# Designing an antibody Fv against a ferredoxin-type protein

The target is a 2Fe-2S ferredoxin-type domain-containing protein from Cytophagales.

Target sequence: MFMETRNINFTLVIGQEEFMIQTSRNQYHSLMTLIADRFNLADFGLCSGMGSCGTCDVEMDGESALGCEITVNDSLANTRIVVDKQLISIY

Starting Fv, with each chain numbered sequentially: VH: QVQLVQSGAEVKKPGASVKVSCKASGYTFTRRSISWVRQAPGQGLEWMGWINPKRGRTSYNQKLQGRVTMTTDTSTSTAYMELRSLRSDDTAVYYCARRLGVDIPAFAYWGQGTLVTVSS VL: DIVMTQSPDSLAVSLGERATINCKSSQSFIDEYDGSSRLTWYQQKPGQPPKLLIYWASTRESGVPDRFSGSGSGTDFTLTISSLQAEDVAVYYCQSEYEGIYTFGQGTKLEIK

Backbone model:
Amino acid sequence: MFMETRNINFTLVIGQEEFMIQTSRNQYHSLMTLIADRFNLADFGLCSGMGSCGTCDVEMDGESALGCEITVNDSLANTRIVVDKQLISIY
Amino acid sequence: QVQLVQSGAEVKKPGASVKVSCKASGYTFTRRSISWVRQAPGQGLEWMGWINPKRGRTSYNQKLQGRVTMTTDTSTSTAYMELRSLRSDDTAVYYCARRLGVDIPAFAYWGQGTLVTVSS
Amino acid sequence: DIVMTQSPDSLAVSLGERATINCKSSQSFIDEYDGSSRLTWYQQKPGQPPKLLIYWASTRESGVPDRFSGSGSGTDFTLTISSLQAEDVAVYYCQSEYEGIYTFGQGTKLEIK
């Protein structure tokens, strides 16, 4: 039992659809991994490198960022994450 | 080292438009969004919107939707805010501002301000 | 839509005394994290743009004197100046951010008594 078992809530926008995401701090290595685990997106998260390929691009509260470089932590809480990729299905 | 330098003061008549520029330096322009904030004389601060230069995406204050357009010119590292159909209550100092960091929702860098006066 | 309400609208405090400015959000943020909130404090002097003082409710920006502190969570936030200096005369604004939307409080004017 960890003392810091806190949930992180944020809004994920894919195309015209909004999703409320709830996760714990250590469930995923990065925002990219979270998105790829929960959503089947065209051309997202294909690069395992240092973010050079651009397939993990997101917009966090209006700021450009790489999802592979965003840690799932407190700074993600209450943000709006926009992914400009086609949603194929939800896992 | 980050600097935001704005265009000079403007005097406009009601019904006209104004376009204020904000030239950025000291960072990679396309990696950070620019917000615009205005302040009427003797009044508080009002957020107007932001533009993300990488894809040109914008978000505008609902009160200004339909009258404001924000654009960028990445070749000159310059952001623009155009406000149309000006009214006397649009008289204000207009600031451009940039967040401290991508994950820090606080404006650390501000332009010097541009006074726009709307009078007949 | 979020409304940020500051109190008081103005106050006068003697040099060296404690000044307290309150900010209340119309919307509660559930604070399930390290106590931080997306709440920012600014100082503004006449003819100048606002200056960032505190972000994440309680984190001082670089170069801000330690007499400035922020506290609070949920809907109620406080800016405290522990020992007022002459150069602290200004208008102070709180600001929230929620999903890329920014809202400022109406401001609090601080004067020397």
């Amino acid at each position: 039992m960890f003392m810091e078992t806190r949930n992180i809530n944020f809004t994920l926008v894919i195309g015209q659809e909004e999703f409320m995401i709830q996760t714990s701090r250590n469930q995923y290595h990065s925002l990219m991994t979270l998105i790829a685990d929960r959503f089947n997106l065209a051309d997202f998260g294909l690069c395992s490198g240092m973010g050079s390929c651009g397939t993990c691009d997101v917009e966090m509260d209006g700021e450009s960022a790489l999802g592979c470089e965003i840690t799932v932590n407190d700074s993600l809480a209450n943000t709006r994450i926009v992914v400009d990729k086609q949603l194929i299905s939800i896992y | 080292q980050v600097q935001l330098v704005q265009s000079g003061a403007e005097v406009k008549k009601p019904g006209a438009s104004v376009k204020v520029s904000c030239k950025a330096s000291g960072y990679t322009f396309t990696r950070r969004s620019i917000s615009w904030v205005r302040q009427a004389p003797g009044q508080g601060l009002e957020w107007m919107g932001w533009i993300n230069p990488k894809r040109g995406r914008t978000s505008y204050n609902q009160k200004l939707q339909g009258r404001v357009t924000m654009t960028t010119d990445t070749s000159t590292s310059t952001a623009y805010m155009e406000l149309r159909s000006l009214r006397s209550d649009d008289t204000a100092v207009y600031y451009c501002a940039r967040r401290l960091g991508v994950d820090i929702p606080a404006f650390a860098y501000w332009g010097q301000g541009t006074l726009v006066t709307v009078s007949s | 839509d979020i409304v940020m309400t500051q109190s008081p609208d103005s106050l006068a405090v003697s040099l060296g005394e404690r000044a307290t400015i309150n900010c209340k959000s119309s919307q509660s943020f559930i604070d399930e994290y390290d106590g931080s909130s997306r709440l920012t404090w600014y100082q503004q002097k006449p003819g100048q743009p606002p200056k960032l003082l505190i972000y994440w409710a309680s984190t001082r920006e670089s170069g801000v004197p330690d007499r400035f502190s922020g506290s609070g969570s949920g809907t109620d936030f406080t800016l405290t100046i522990s020992s007022l200096q002459a150069e602290d005369v200004a208008v102070y604004y709180c600001q929230s951010e929620y999903e890329g939307i920014y809202t400022f409080g109406q401001g609090t004017k601080l004067e020397i008594k």

None of these binders was made or assayed, so all structures and binding effects are predictions.

## Step 1

What does VH R57D+V102L do in CDR-H2 and CDR-H3?

Prediction: It comes out level with the starting design, which remains the reference, the best so far. VH D57 replaces a salt bridge to target E59 with a like-charge approach, but VH R55 takes over the bridge. VH L102 rests against target E63 and A65, which valine only grazed. Some contacts with target D61 and R80 disappear, so gains and losses may cancel.

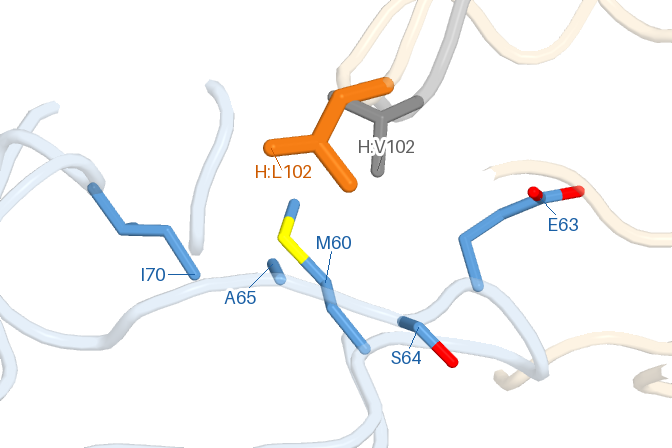
VH V102L, old side chain gray and new orange, with target M60, E63, S64 and A65 in blue. In every panel, a dashed line is a polar contact in that particular model; the text follows the consensus of the predictions, so the two can differ.

## Step 2

Does removing a CDR-L1 charge with VL D31N matter?

Prediction: Computed stability is about unchanged. The aspartate had no lasting contact, and asparagine merely brushes target N78. VL R38 trades its salt bridge with target D61 for a hydrogen bond to the target's A77 backbone.

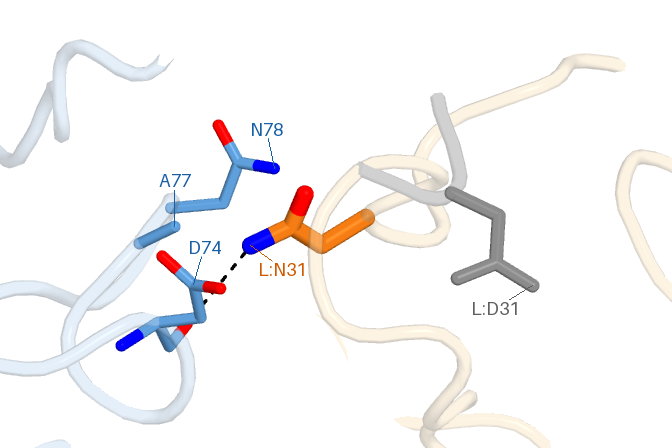
VL D31N near target D74, A77 and N78, with the old binder overlaid on the new pose.

## Step 3

How does VH K54Y + VL G35D, in CDR-H2 and CDR-L1, fare?

Prediction: It comes out far behind, with no reliable placement on the target. VH K54 formed a salt bridge with target D57, which tyrosine cannot do, while VL G35 only skimmed target R6. Either change could be responsible.

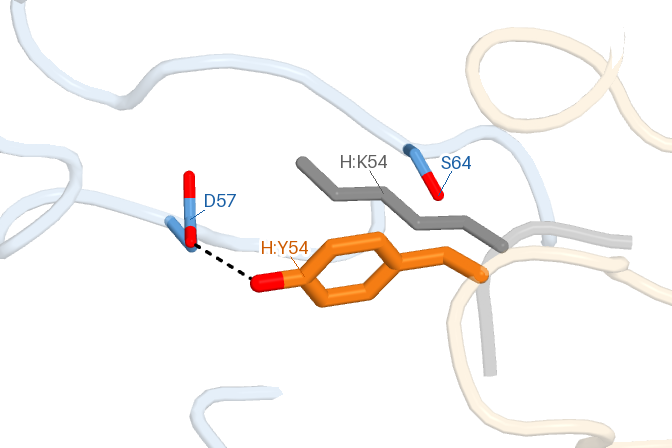
VH K54Y beside target D57 and S64.

## Step 4

What happens when VL W56N removes a CDR-L2 ring?

Prediction: The variant ties with the reference. Tryptophan lay against target S75 and asparagine finds no steady partner, suggesting that this packing contributes little.

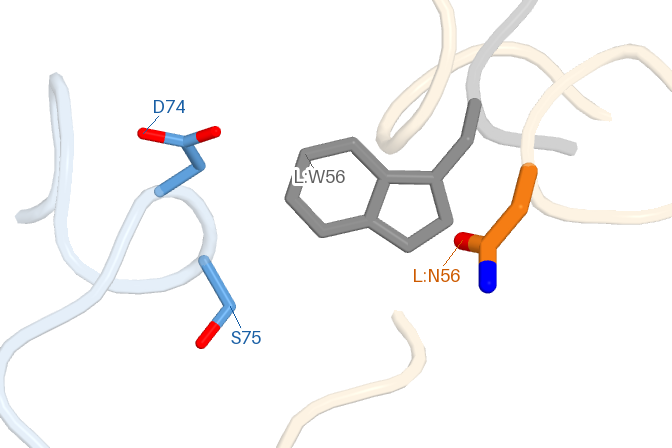
VL W56N with target D74 and S75.

## Step 5

What about VH N52L in CDR-H2?

Prediction: It is predicted to destabilize the complex greatly, leaving the pose uncertain. Asparagine hydrogen-bonded to target E59, S64 and the G62 backbone. Leucine is similar in size but nonpolar, so losing those bonds is the likely cause.

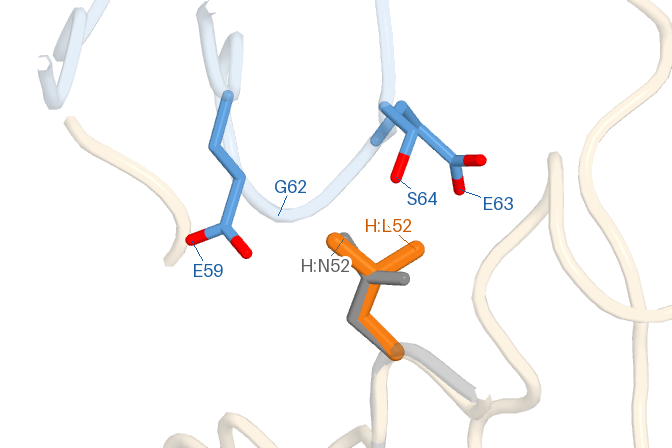
VH N52L overlaid on the earlier pose, with target E59, G62, E63 and S64.

## Step 6

How does CDR-L1 respond to VL Y33Q?

Prediction: The design comes out about even. Glutamine loses the hydrogen bonds to target R6 and N9, but still packs against target N7, I8 and A77 and adds packing with R6 and D74. The aromatic ring appears dispensable.

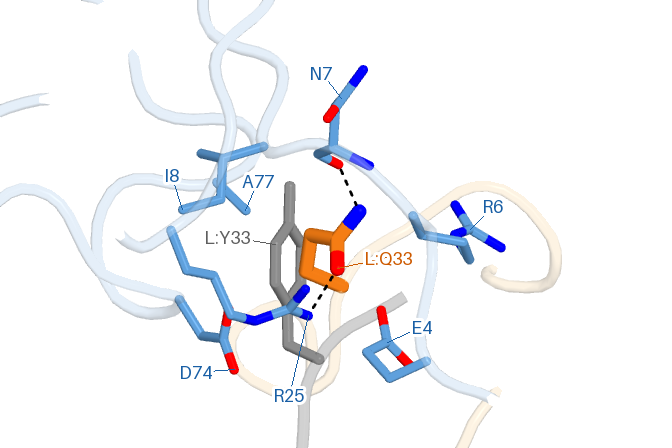
VL Y33Q among target R6, N7, I8, D74 and A77.

## Step 7

What follows from VH R32K + VL G100R, in CDR-H1 and CDR-L3?

Prediction: The pair falls far behind, and no dependable pose emerges. VH R32 only grazed target E63, as VL G100 did target D61, so lost contacts do not explain this. Arginine may not fit where glycine did, but neither change is isolated.

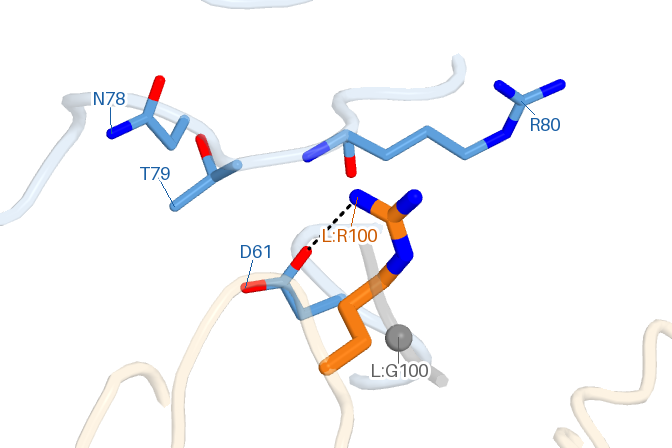
VL G100R near target D61, N78, T79 and R80.

## Step 8

Where does VH S33H + VL G35Q, in CDR-H1 and CDR-L1, land?

Prediction: It lands far behind, without a trustworthy pose. VH S33 hydrogen-bonded to the target's G62 backbone and, through its own backbone, to target E63. Histidine might crowd that spot, or the VL loop might miss its flexible glycine.

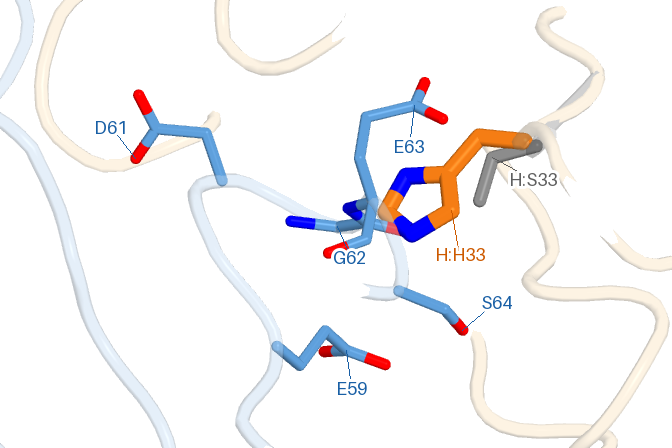
VH S33H overlaid on the earlier pose, with target D61, G62 and E63.

## Step 9

What does VH K54Y do alone?

Prediction: It is predicted to destabilize the complex severely, even without the VL change of step 3. No convincing pose remains. Lysine paired with target D57 and lay against target S64, so this site probably favors a slender, positive side chain.

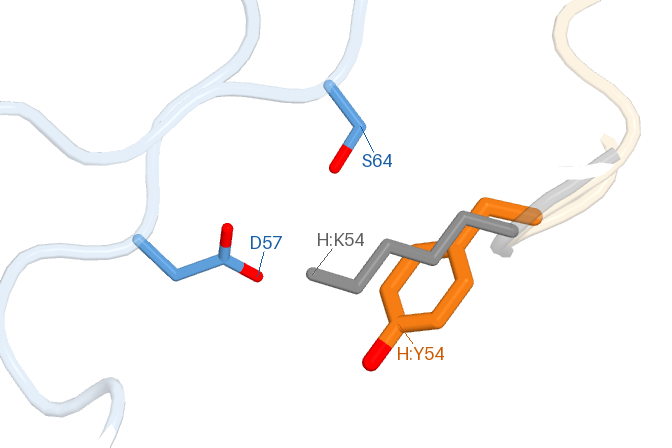
VH K54Y with target D57 and S64.

## Step 10

What if VL Y33D+E97Q adds an acid to CDR-L1 and removes one from CDR-L3?

Prediction: The pair comes out ahead and becomes the reference. VL E97 sat close to the like-charged target D61, and glutamine hydrogen-bonds to it instead. VL D33 gives up tyrosine's contacts and approaches the acidic target D74, while VL D34 loses its own like-charge approach there. Relief at target D61 is a plausible explanation, though the changes are not separated.

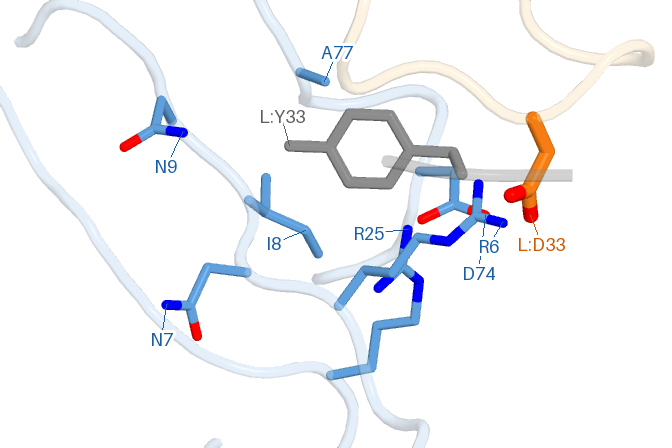
VL Y33D among target R6, N7, I8, N9, D74 and A77.

## Step 11

How does VH R32Q+S33M in CDR-H1 compare?

Prediction: It comes out far behind the new reference and cannot be placed with confidence. Methionine lacks the hydroxyl that bonded to target G62 and may be too long. Removing VH R32's charge near target E63 could also contribute.

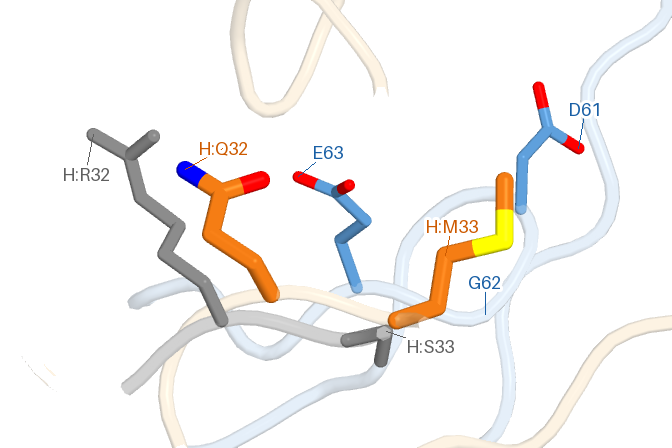
VH R32Q+S33M beside target D61, G62 and E63.

## Step 12

And VH S33I by itself?

Prediction: Modelled stability stays about the same, and serine is retained. Isoleucine keeps the backbone hydrogen bond to target E63 and packs against target G62 and E63, although VH N52 loses its bond to target E59. The hydroxyl thus seems replaceable, and added size alone does not explain steps 8 and 11.

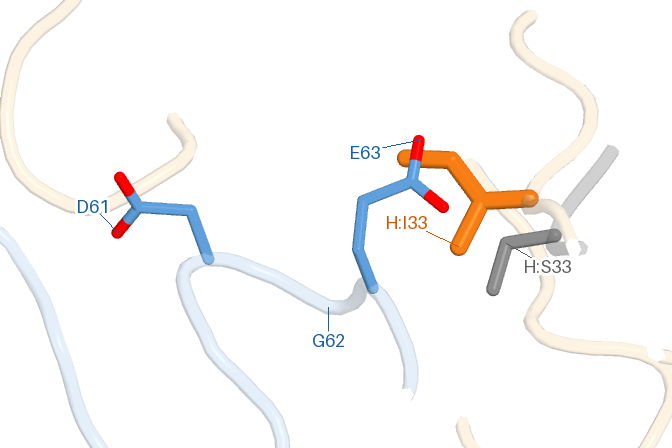
VH S33I with target D61, G62 and E63.

## Step 13

What comes of putting lysines into CDR-H2 with VH N52K+R55K?

Prediction: The pair is expected to destabilize the complex sharply, and its pose is unresolved. VH R55K keeps the charge that paired with target D84, whereas VH N52K removes the amide that bonded to target E59, G62 and S64. Step 5 makes the latter the likelier cause, without proving it.

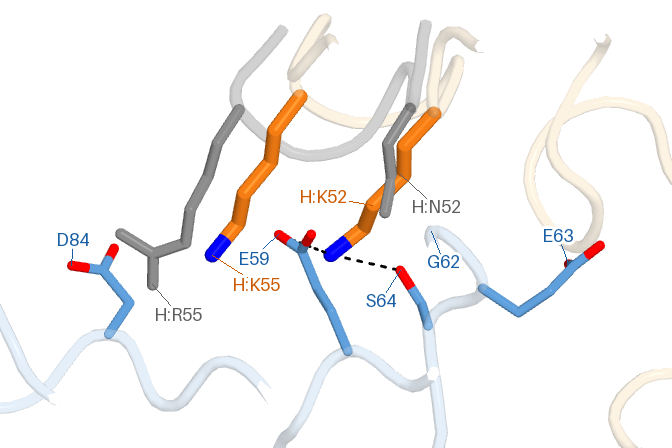
VH N52K+R55K near target E59, G62, S64 and D84.

## Step 14

What is the effect of VL E99Q in CDR-L3?

Prediction: It is predicted to stabilize the complex and is carried into the reference. Glutamine keeps the hydrogen bond to target T11 and the packing against R80, and adds target T79, though VL S36 and G100 lose contacts. The glutamate's initial salt bridge with target R80 was already absent, so a neutral amide may be cheaper to bury here.

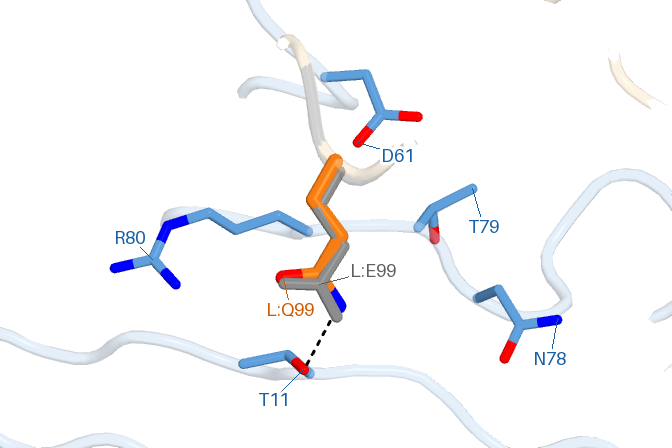
VL E99Q with target T11, N78, T79 and R80.

## Step 15

How does VL G35A+Q99N, in CDR-L1 and CDR-L3, turn out?

Prediction: It comes out behind the reference. The shorter VL N99 loses target T11 and T79, keeps R80 and gains a backbone hydrogen bond with target N78, which VL A35 scarcely reaches. Reduced reach may matter, as may losing glycine.

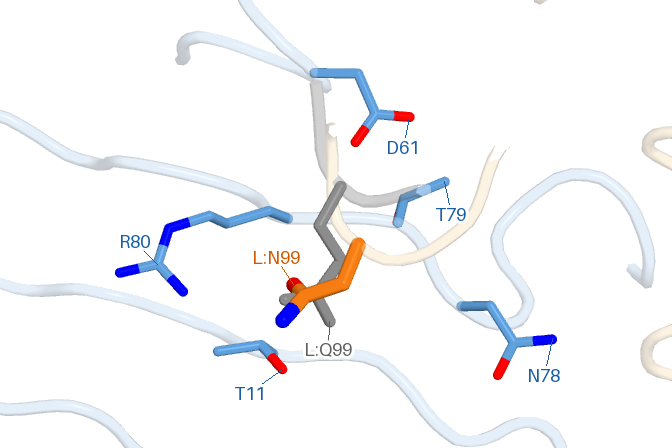
VL Q99N beside target T11, N78, T79 and R80.

## Step 16

And what about VL G35T+Q99N?

Prediction: This pair is also predicted to destabilize the complex. VL T35 rests against target A77, and VL N99 now bonds to target T11, so losing that bond cannot explain both results. Both variants lack the glycine and the packing against target T79, and those effects cannot be separated.

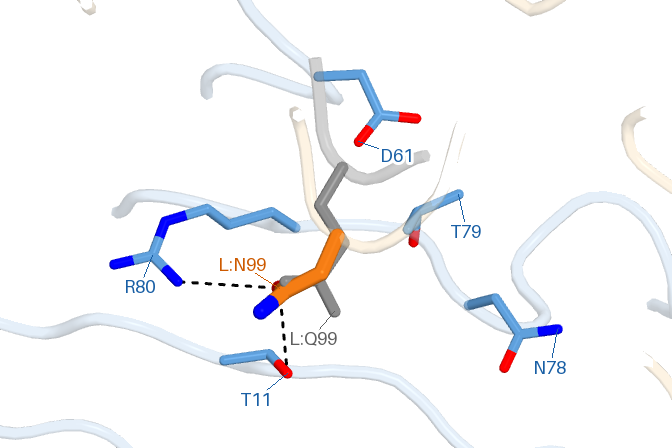
VL Q99N among target T11, D61, N78, T79 and R80.

## What this target wants

The best design, from step 14, carries VL Y33D+E97Q+E99Q. It comes out far ahead of the start in the prediction, with a moderately confident interface.

Final sequences: VH: QVQLVQSGAEVKKPGASVKVSCKASGYTFTRRSISWVRQAPGQGLEWMGWINPKRGRTSYNQKLQGRVTMTTDTSTSTAYMELRSLRSDDTAVYYCARRLGVDIPAFAYWGQGTLVTVSS VL: DIVMTQSPDSLAVSLGERATINCKSSQSFIDEDDGSSRLTWYQQKPGQPPKLLIYWASTRESGVPDRFSGSGSGTDFTLTISSLQAEDVAVYYCQSQYQGIYTFGQGTKLEIK

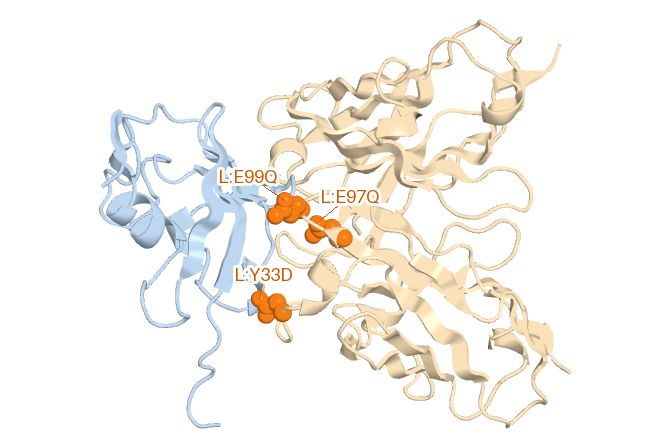
The final complex, target pale blue and binder pale orange, with side chains that differ from the start as orange spheres.

The predictions favor a binder that meets this acidic surface with positive charges and neutral amides. In VH, that means lysine at 54 for target D57 and asparagine at 52 for target E59, G62 and S64. VH W50, R55, R57 and R99 supply surrounding contacts, and VH 33 accepts serine or isoleucine.

In VL, the favored design has glutamine at 97, hydrogen-bonding to target D61, and at 99, reaching target T11, T79 and R80. VL R38 bonds to the target backbone at S75 and A77, while the rings at VL 33 and 56 appear optional.

The predictions argue against leucine at VH 52 and tyrosine at VH 54, and prefer glutamine to glutamate at VL 99. Paired changes also suggest caution with histidine or methionine at VH 33, lysine at VH 52, asparagine at VL 99, and replacing VL G35 or G100.